# Redesigning a minibinder against the protease Prp

The target was the ribosomal processing cysteine protease Prp from Eubacteriales.

Target sequence: MTKIRFTLKSGQPVSFLMEGHAGAGLSGNDIVCAALSSAAYMAANTITDVMGVRADAAVSDARFSLSLPDDTPREAIQVMEGLRLHFVQLEDQYPASIQLENTEV

Starting binder sequence: SSKKKKLIELFKKQFENLVKLAKNSGDPDMKKVVKLQVKFQFQIMKVLGFDMEEMEEFADAAQEMMKDFGDDDFDDIFDFFFSLAKKKS

The predicted pose of the binder on its target:
């Protein structure tokens, strides 16, 4: 089970926290974890390295988080929303492996 | 544009790795996961202002990598890509 929590401000995603890699233990579960990680890394690298946003990214044992600063450009928020919608679609396909939550602050 | 070329190569490598994992899993349902990733990669390219030729380079590579899944769903991905590129102006 991978748990993903997005924090929203005025309906716009400003951070995510991804935790856990435990799943069904099948080869299909390995690709689900890889798909989640690949998408999260692509979004983080795009926002930080390509768009130059000084976001707070952290990777550790089974945890990956990204937090956007208050002055984040609209385009970077669009990438984060794209990631959120991507995870919604993956959760719809793998509901036993992915738990997605959204919290408005 | 140099950053865009580097991003296209990174996207190709990441997509190729995911396709290899999906093929090694032996589960044909994993092609849906692969299709979702390429759609997200197109969305990122649109946000970054890639032009039609730049996006087509990635689309052609992705289409070739997906041929082994034996499905015509790559037409849907191609249509999605063109709809994103047409909204550029």
């Amino acid at each position: 089970m991978t748990k993903i929590r997005f924090t929203l401000k005025s309906g716009q995603p400003v951070s995510f926290l991804m935790e856990g890699h435990a799943g069904a233990g099948l080869s299909g579960n390995d690709i689900v974890c890889a798909a989640l990680s690949s998408a999260a890394y692509m979004a983080a690298n795009t926002i930080t390295d390509v768009m130059g946003v000084r976001a707070d990214a952290a990777v550790s044992d089974a945890r990956f988080s990204l937090s956007l600063p208050d002055d984040t450009p609209r385009e970077a928020i669009q990438v984060m929303e794209g990631l959120r919608l991507h995870f919604v679609q993956l959760e719809d396909q793998y509901p036993a492996s992915i738990q997605l939550e959204n919290t408005e602050v | 544009s140099s950053k865009k070329k580097k991003l296209i190569e990174l996207f190709k490598k990441q997509f190729e790795n995911l396709v290899k994992l999906a093929k090694n899993s032996g589960d044909p349902d994993m092609k849906k996961v692969v299709k979702l990733q390429v759609k997200f990669q197109f969305q990122i390219m649109k946000v970054l202002g890639f032009d039609m030729e730049e996006m087509e380079e990635f689309a052609d590579a992705a289409q070739e990598m997906m041929k082994d899944f034996g499905d015509d769903d790559f037409d849907d991905i191609f249509d999605f890509f063109f709809s994103l590129a047409k909204k550029k102006s």

All structures and effects on binding were computed by predicting each complex and scoring its interface, and none was measured.

## Mutant 1

The first swap put proline in place of the binder's Asp29, a loop residue that grazed the target's Gln93 and Tyr94. The score was essentially unchanged, and the starting design was kept. Pro29 rested against target Tyr94, but this ring contact apparently added little.

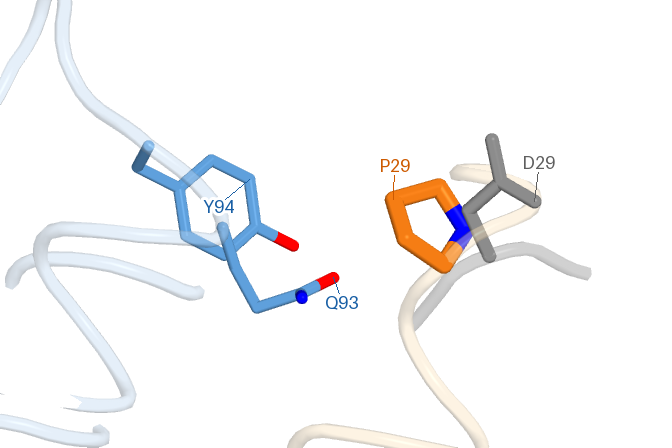
Proline (orange) in place of Asp29 (gray), with target Gln93 and Tyr94 (blue). In every panel, a dashed line is a polar contact in that particular model; the discussion ignores those that don't recur across predictions.

## Mutant 2

Glutamine went in place of Val47 in binder helix 2, which lay against target Glu75 and Val79. By the score, this mutant was far inferior to the starting design. It could not be confidently positioned on the target, so its contacts were unknown. A polar amide probably suited the surface around target Val79 poorly.

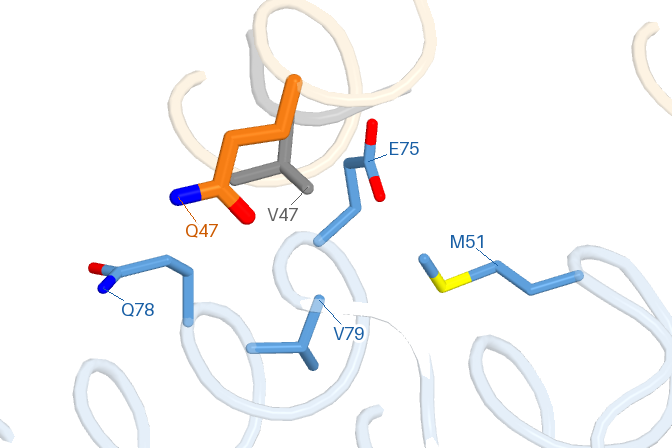
Glutamine in place of Val47, with target Met51, Glu75, Gln78 and Val79.

## Mutant 3

Three binder side chains were cut back: alanine in place of Leu18 in helix 1, and alanine in place of Val33 and glycine in place of Leu36 in helix 2. On the target, the first had touched Ile31 and Ala35, the second Leu90 and Tyr94, and the third Gln89 and Leu90. The mutant scored as far inferior and was dropped.

Ala18 made no lasting contact, while the backbones of Ala33 and Gly36 hydrogen-bonded to target Gln93 and His86, respectively. These bonds presumably could not repay the lost nonpolar packing, and glycine may have loosened the helix.

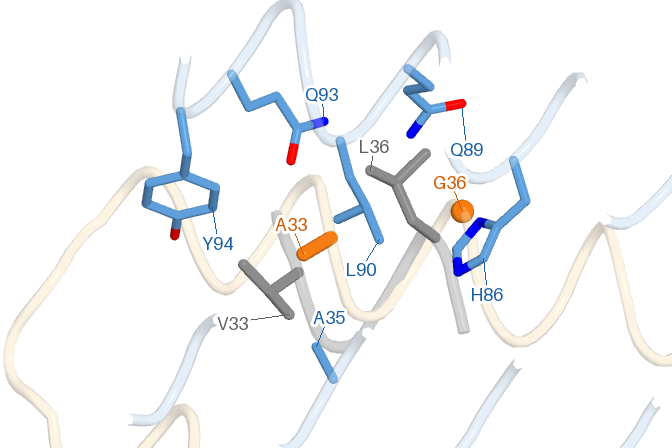
Alanine in place of Val33 and glycine in place of Leu36, with target His86, Leu90, Gln93 and Tyr94.

## Mutant 4

Valine was put in place of Leu21 in binder helix 1, which only brushed target Ile31 and Ala34. Superior by the score, this became the best design so far.

Val21 settled against both residues. Binder Leu18 also reached target Ala34, Asp27 met target Ile31, and Asp29 hydrogen-bonded to target Gln93, although binder Met30 lost its packing. The shorter side chain may have let this end of the helix sit more snugly.

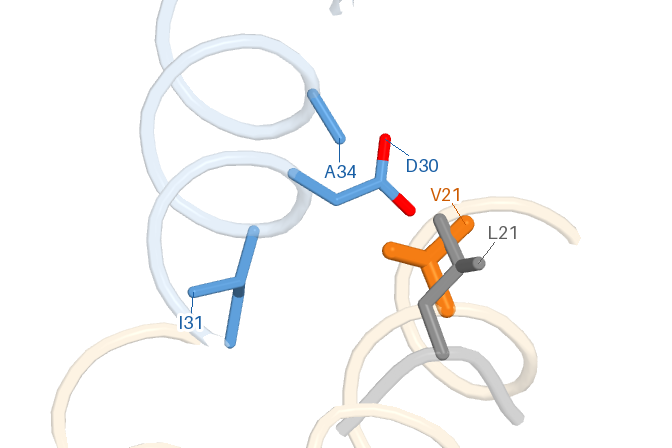
Valine in place of Leu21, with target Asp30, Ile31 and Ala34.

## Mutant 5

The binder, now carrying Val21, received tyrosine in place of Leu18, which touched target Ala34 and Ala35, and isoleucine in place of Leu36, which touched target Gln89 and Leu90. The pair was far inferior by the score and was discarded.

Tyr18 added target Ile31 and Ser38 to its contacts, and Ile36 added target His86, while binder Asp29 lost packing against target Gln93. These contacts did not explain the drop, though tyrosine may have crowded the site.

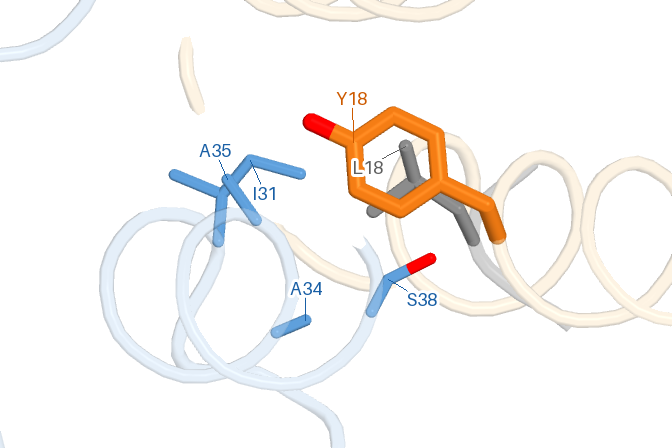
Tyrosine in place of Leu18, with target Ile31, Ala34, Ala35 and Ser38.

## Mutant 6

Binder helix 2 took leucine in place of Gln37, which hydrogen-bonded to target Ser38, and glutamine in place of Val47, then against target Glu75 and Gln78. The score rated the result far inferior to the best design so far, and no reliable arrangement emerged. Glutamine at position 47 had done similar damage alone, so the leucine could not be judged.

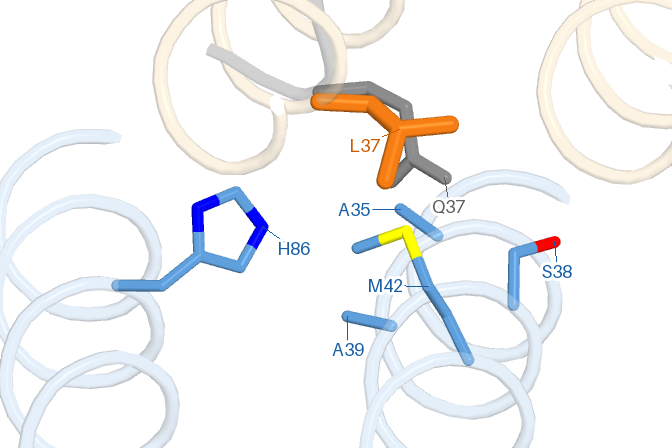
Leucine in place of Gln37, with target Ser38, Ala39 and Met42.

## Mutant 7

Binder helix 2 received leucine in place of Val33, asparagine in place of Gln37 and isoleucine in place of Phe40. Val33 had touched target Ile31 and Tyr94, Gln37 had bonded to target Ser38, and Phe40 had nestled among target Ala39, Gly82, Leu83 and His86. The mutant proved far inferior by the score and was set aside.

Its placement was too uncertain to assign contacts. Losing the central aromatic ring was a plausible cause, but no swap was tested alone.

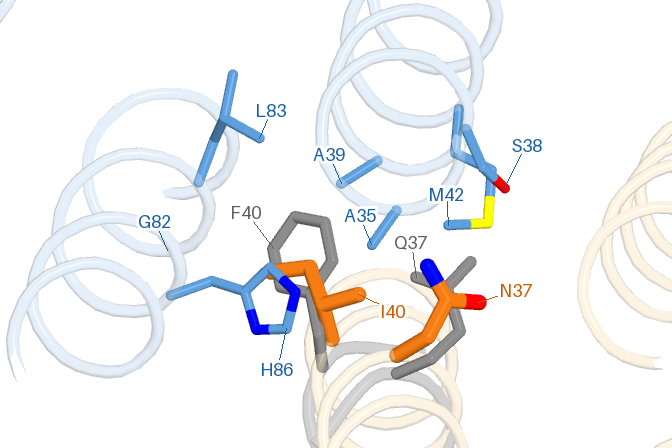
Isoleucine in place of Phe40 and asparagine in place of Gln37, with target Ser38, Ala39, Gly82, Leu83 and His86.

## Mutant 8

Glutamate went in place of Leu7 in binder helix 1, which leaned on target Thr46 and Val50. The mutant scored about level with the best design so far and was not kept. Glu7 still touched target Val50, probably through its methylene groups, and binder Lys3 gained a hydrogen bond to that valine's backbone, perhaps offsetting the lost threonine contact.

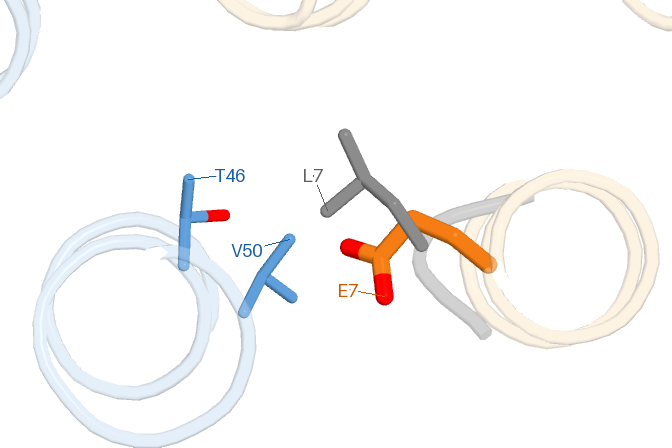
Glutamate in place of Leu7, with target Thr46 and Val50.

## Mutant 9

This mutant had asparagine in place of Gln14 and serine in place of Glu16 in binder helix 1, plus alanine in place of Met30 in helix 2. Gln14 had touched target Met42, Glu16 had no regular partner, and Met30 had skimmed target Ile31. The score hardly moved, and the swaps were dropped.

Asn14 hydrogen-bonded to the side chain and backbone of target Ser38, while Ser16 and Ala30 made little or no contact. The new bonds may merely have balanced lost packing.

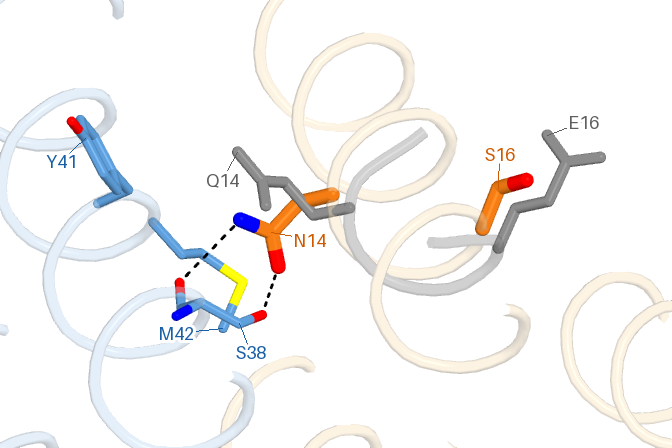
Asparagine in place of Gln14 and serine in place of Glu16, with target Ser38, Tyr41 and Met42.

## Mutant 10

The binder took histidine in place of Gln37, isoleucine in place of Val47 and leucine in place of Ala59. Gln37 had bonded to target Ser38, Val47 had touched target Glu75 and Gln78, and Ala59 in helix 3 had no consistent contact. The combination was superior by the score, and all three swaps were carried forward.

His37 lay against target Ser38 and Met42, Ile47 additionally reached target Val79, and Leu59 stayed off the interface. The larger side chains in helix 2 probably filled the interface more fully, although this mutant could not apportion the credit.

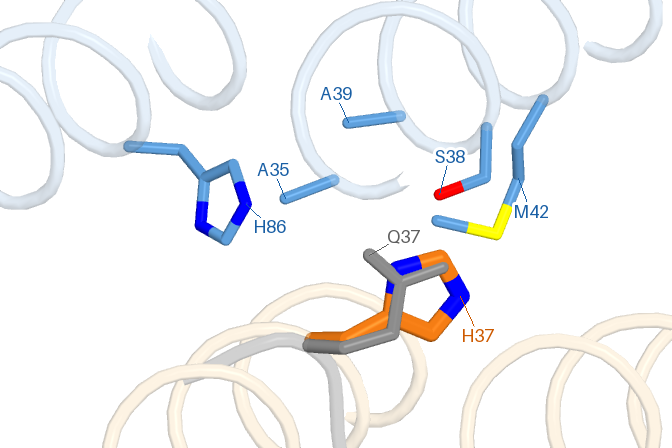
Histidine in place of Gln37, with target Ser38, Ala39 and Met42.

## Mutant 11

Binder helix 1 received asparagine in place of Gln14, which touched target Met42, and glutamate in place of Asn24, which had no stable contact. The score ranked this mutant superior, making it the best design so far.

Asn14 kept the methionine contact and hydrogen-bonded to the backbone of target Ser38, while Glu24 grazed target Asn29. Binder Lys6 bonded to the backbone of target Asp49, and Leu7 regained target Thr46 and Val50, lost in mutant 10. Helix 1 may have seated better, but Asn14 had brought no gain in mutant 9, so Glu24 or the changed background could have mattered.

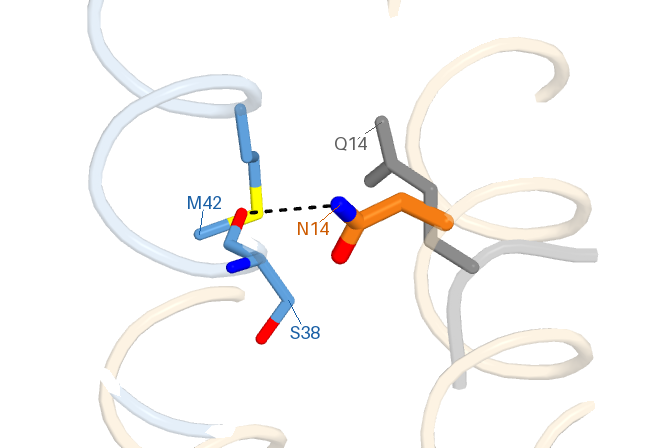
Asparagine in place of Gln14, with target Ser38 and Met42.

## Mutant 12

Two binder loop swaps put lysine in place of Asp29, which lightly touched target Gln93 and Tyr94, and serine in place of Gly70, which lay off the interface. By the score the mutant was comparable, and neither was retained. Lys29 leaned on target Tyr94 and Ser70 found no partner. Small gains and losses nearby seemed to cancel.

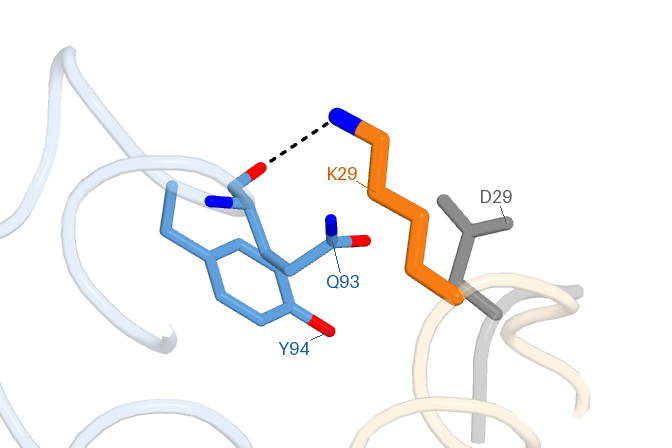
Lysine in place of Asp29, with target Gln93 and Tyr94.

## Mutant 13

Next came arginine in place of Lys6 in binder helix 1, with histidine in place of Lys32 and tyrosine in place of Phe40 in helix 2. On the target, the first had bonded to the Asp49 backbone, the second had touched Gln93, and the third had contacted Ala39, Met42, Gly82, Leu83 and His86. The score showed a near tie, so the best design so far stood.

Arg6 lost the hydrogen bond, and His32 kept its contact. Tyr40 retained most of the ring's packing and bonded to the backbones of target Val79 and Leu83, suggesting that this site accepted either aromatic residue.

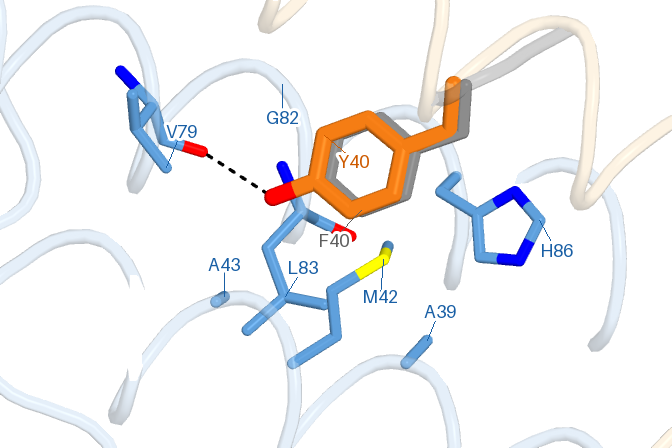
Tyrosine in place of Phe40, with target Met42, Val79, Gly82, Leu83 and His86.

## Mutant 14

The binder was given methionine in place of Phe11 and proline in place of Glu24 in helix 1, and tryptophan in place of Val33. Phe11 had rested on target Met42, Glu24 had brushed target Asn29, and Val33 had touched target Ile31, Ala35 and Tyr94. Inferior by the score, the mutant was discarded.

Met11 and Trp33 kept their partners, and Trp33 added a hydrogen bond to target Tyr94. Pro24 had no lasting contact, and binder His37 lost target Met42. Proline may have disturbed helix 1, or tryptophan may have shifted helix 2.

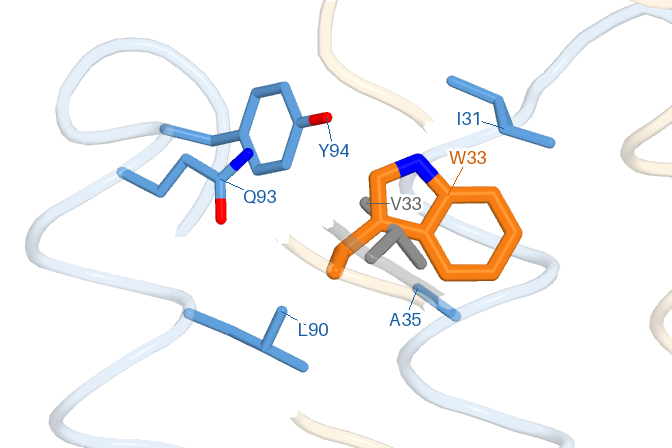
Tryptophan in place of Val33, with target Ile31, Ala35 and Tyr94.

## Mutant 15

Glutamine was restored in place of the binder's His37, which lay across target Ser38, Ala39 and Met42. The reversal was inferior by the score, so histidine stayed. Gln37 recovered its hydrogen bond to target Ser38 but gave up the packing. This single swap isolated histidine's contribution and suggested that the ring's broad contact was worth more than the bond.

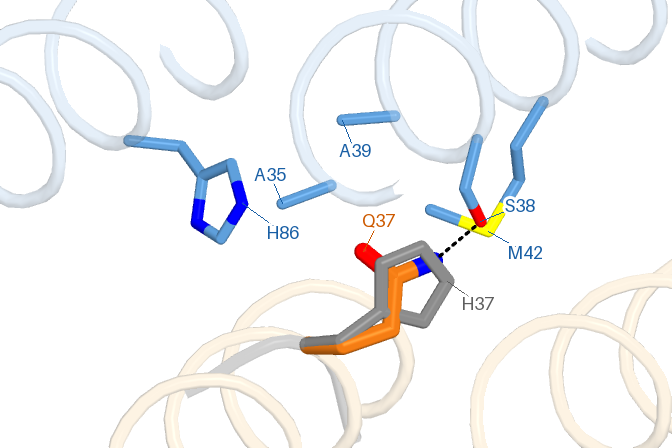
Glutamine in place of His37, with target Ser38, Ala39 and Met42.

## Mutant 16

Serine went in place of the binder's Leu7, which touched target Thr46 and Val50. The score marked this mutant as inferior, and leucine remained. Ser7 reached only target Val50, and binder Asn14 lost target Met42. Since glutamate had been tolerated in an earlier background, side-chain length probably mattered more here than strict hydrophobicity.

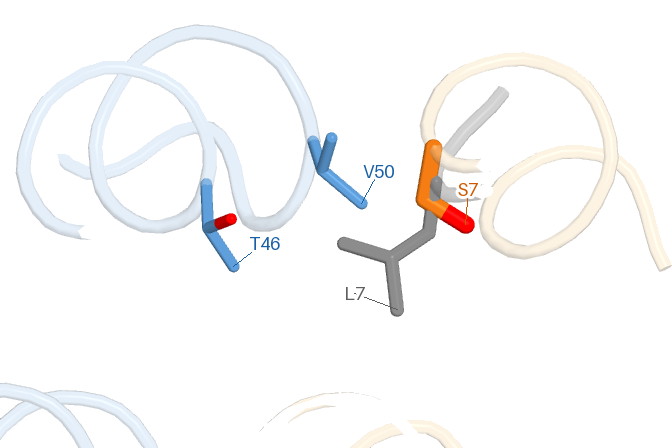
Serine in place of Leu7, with target Thr46 and Val50.

## Mutant 17

The binder took isoleucine in place of Gln41 in helix 2, which touched target Met42, and glutamate in place of Asp76 in helix 4, off the interface. The result was about equal by the score and was not adopted. Ile41 kept the methionine contact and Glu76 made none, so a more hydrophobic residue at position 41 seemed to offer little.

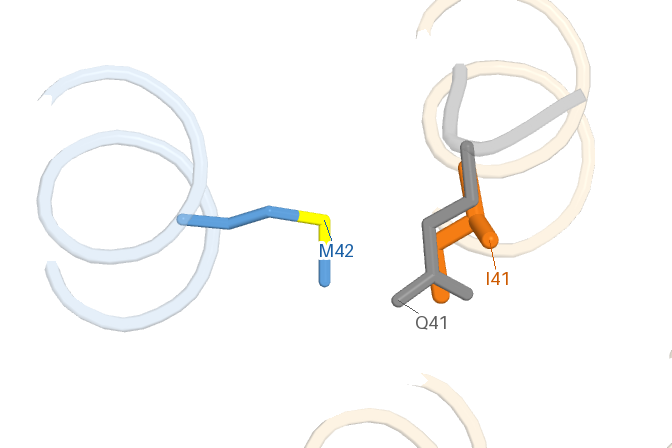
Isoleucine in place of Gln41, with target Met42.

## The final design and what the target favors

Mutant 11 was the best overall, far superior to the start by the score, with a confidently predicted interface. It carried Asn14, Val21, Glu24, His37, Ile47 and Leu59.

Final binder sequence: SSKKKKLIELFKKNFENLVKVAKESGDPDMKKVVKLHVKFQFQIMKILGFDMEEMEEFLDAAQEMMKDFGDDDFDDIFDFFFSLAKKKS

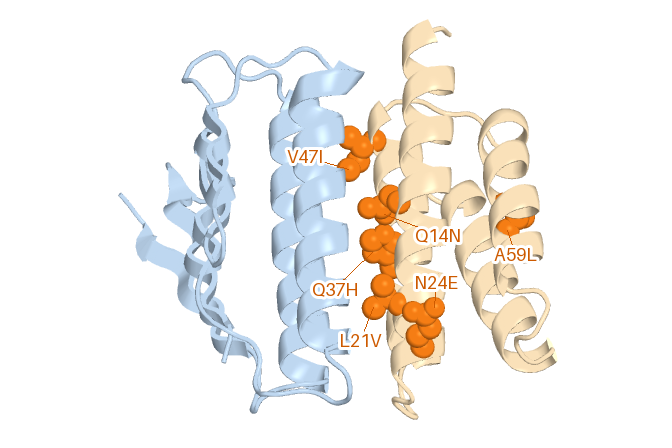
The final complex, with the target pale blue, the binder pale orange and side chains that differ from the start as orange spheres.

Along binder helix 2, the predictions favored histidine at position 37 against target Ser38, Ala39 and Met42, an aromatic ring at 40 beside target Gly82, Leu83 and His86, and a branched nonpolar residue at 47 near target Val79. Binder Val33 and Leu36 extended this face toward target Tyr94 and Gln89.

Along helix 1, they favored a side chain longer than serine at position 7 against target Val50, and compact valine at 21, which shared target Ala34 with binder Leu18. Binder Phe11 and Asn14 helped cover target Met42, with Asn14 also bonding to the target backbone.

The predictions disfavored glutamine at binder positions 47 and 37, and serine at 7. On the less certain evidence of combined swaps, they also argued against trimming positions 18, 33 and 36, placing large rings at 18 or 33, removing the ring at 40, or putting proline in helix 1. Close fit generally appeared to count for more than added hydrogen bonds.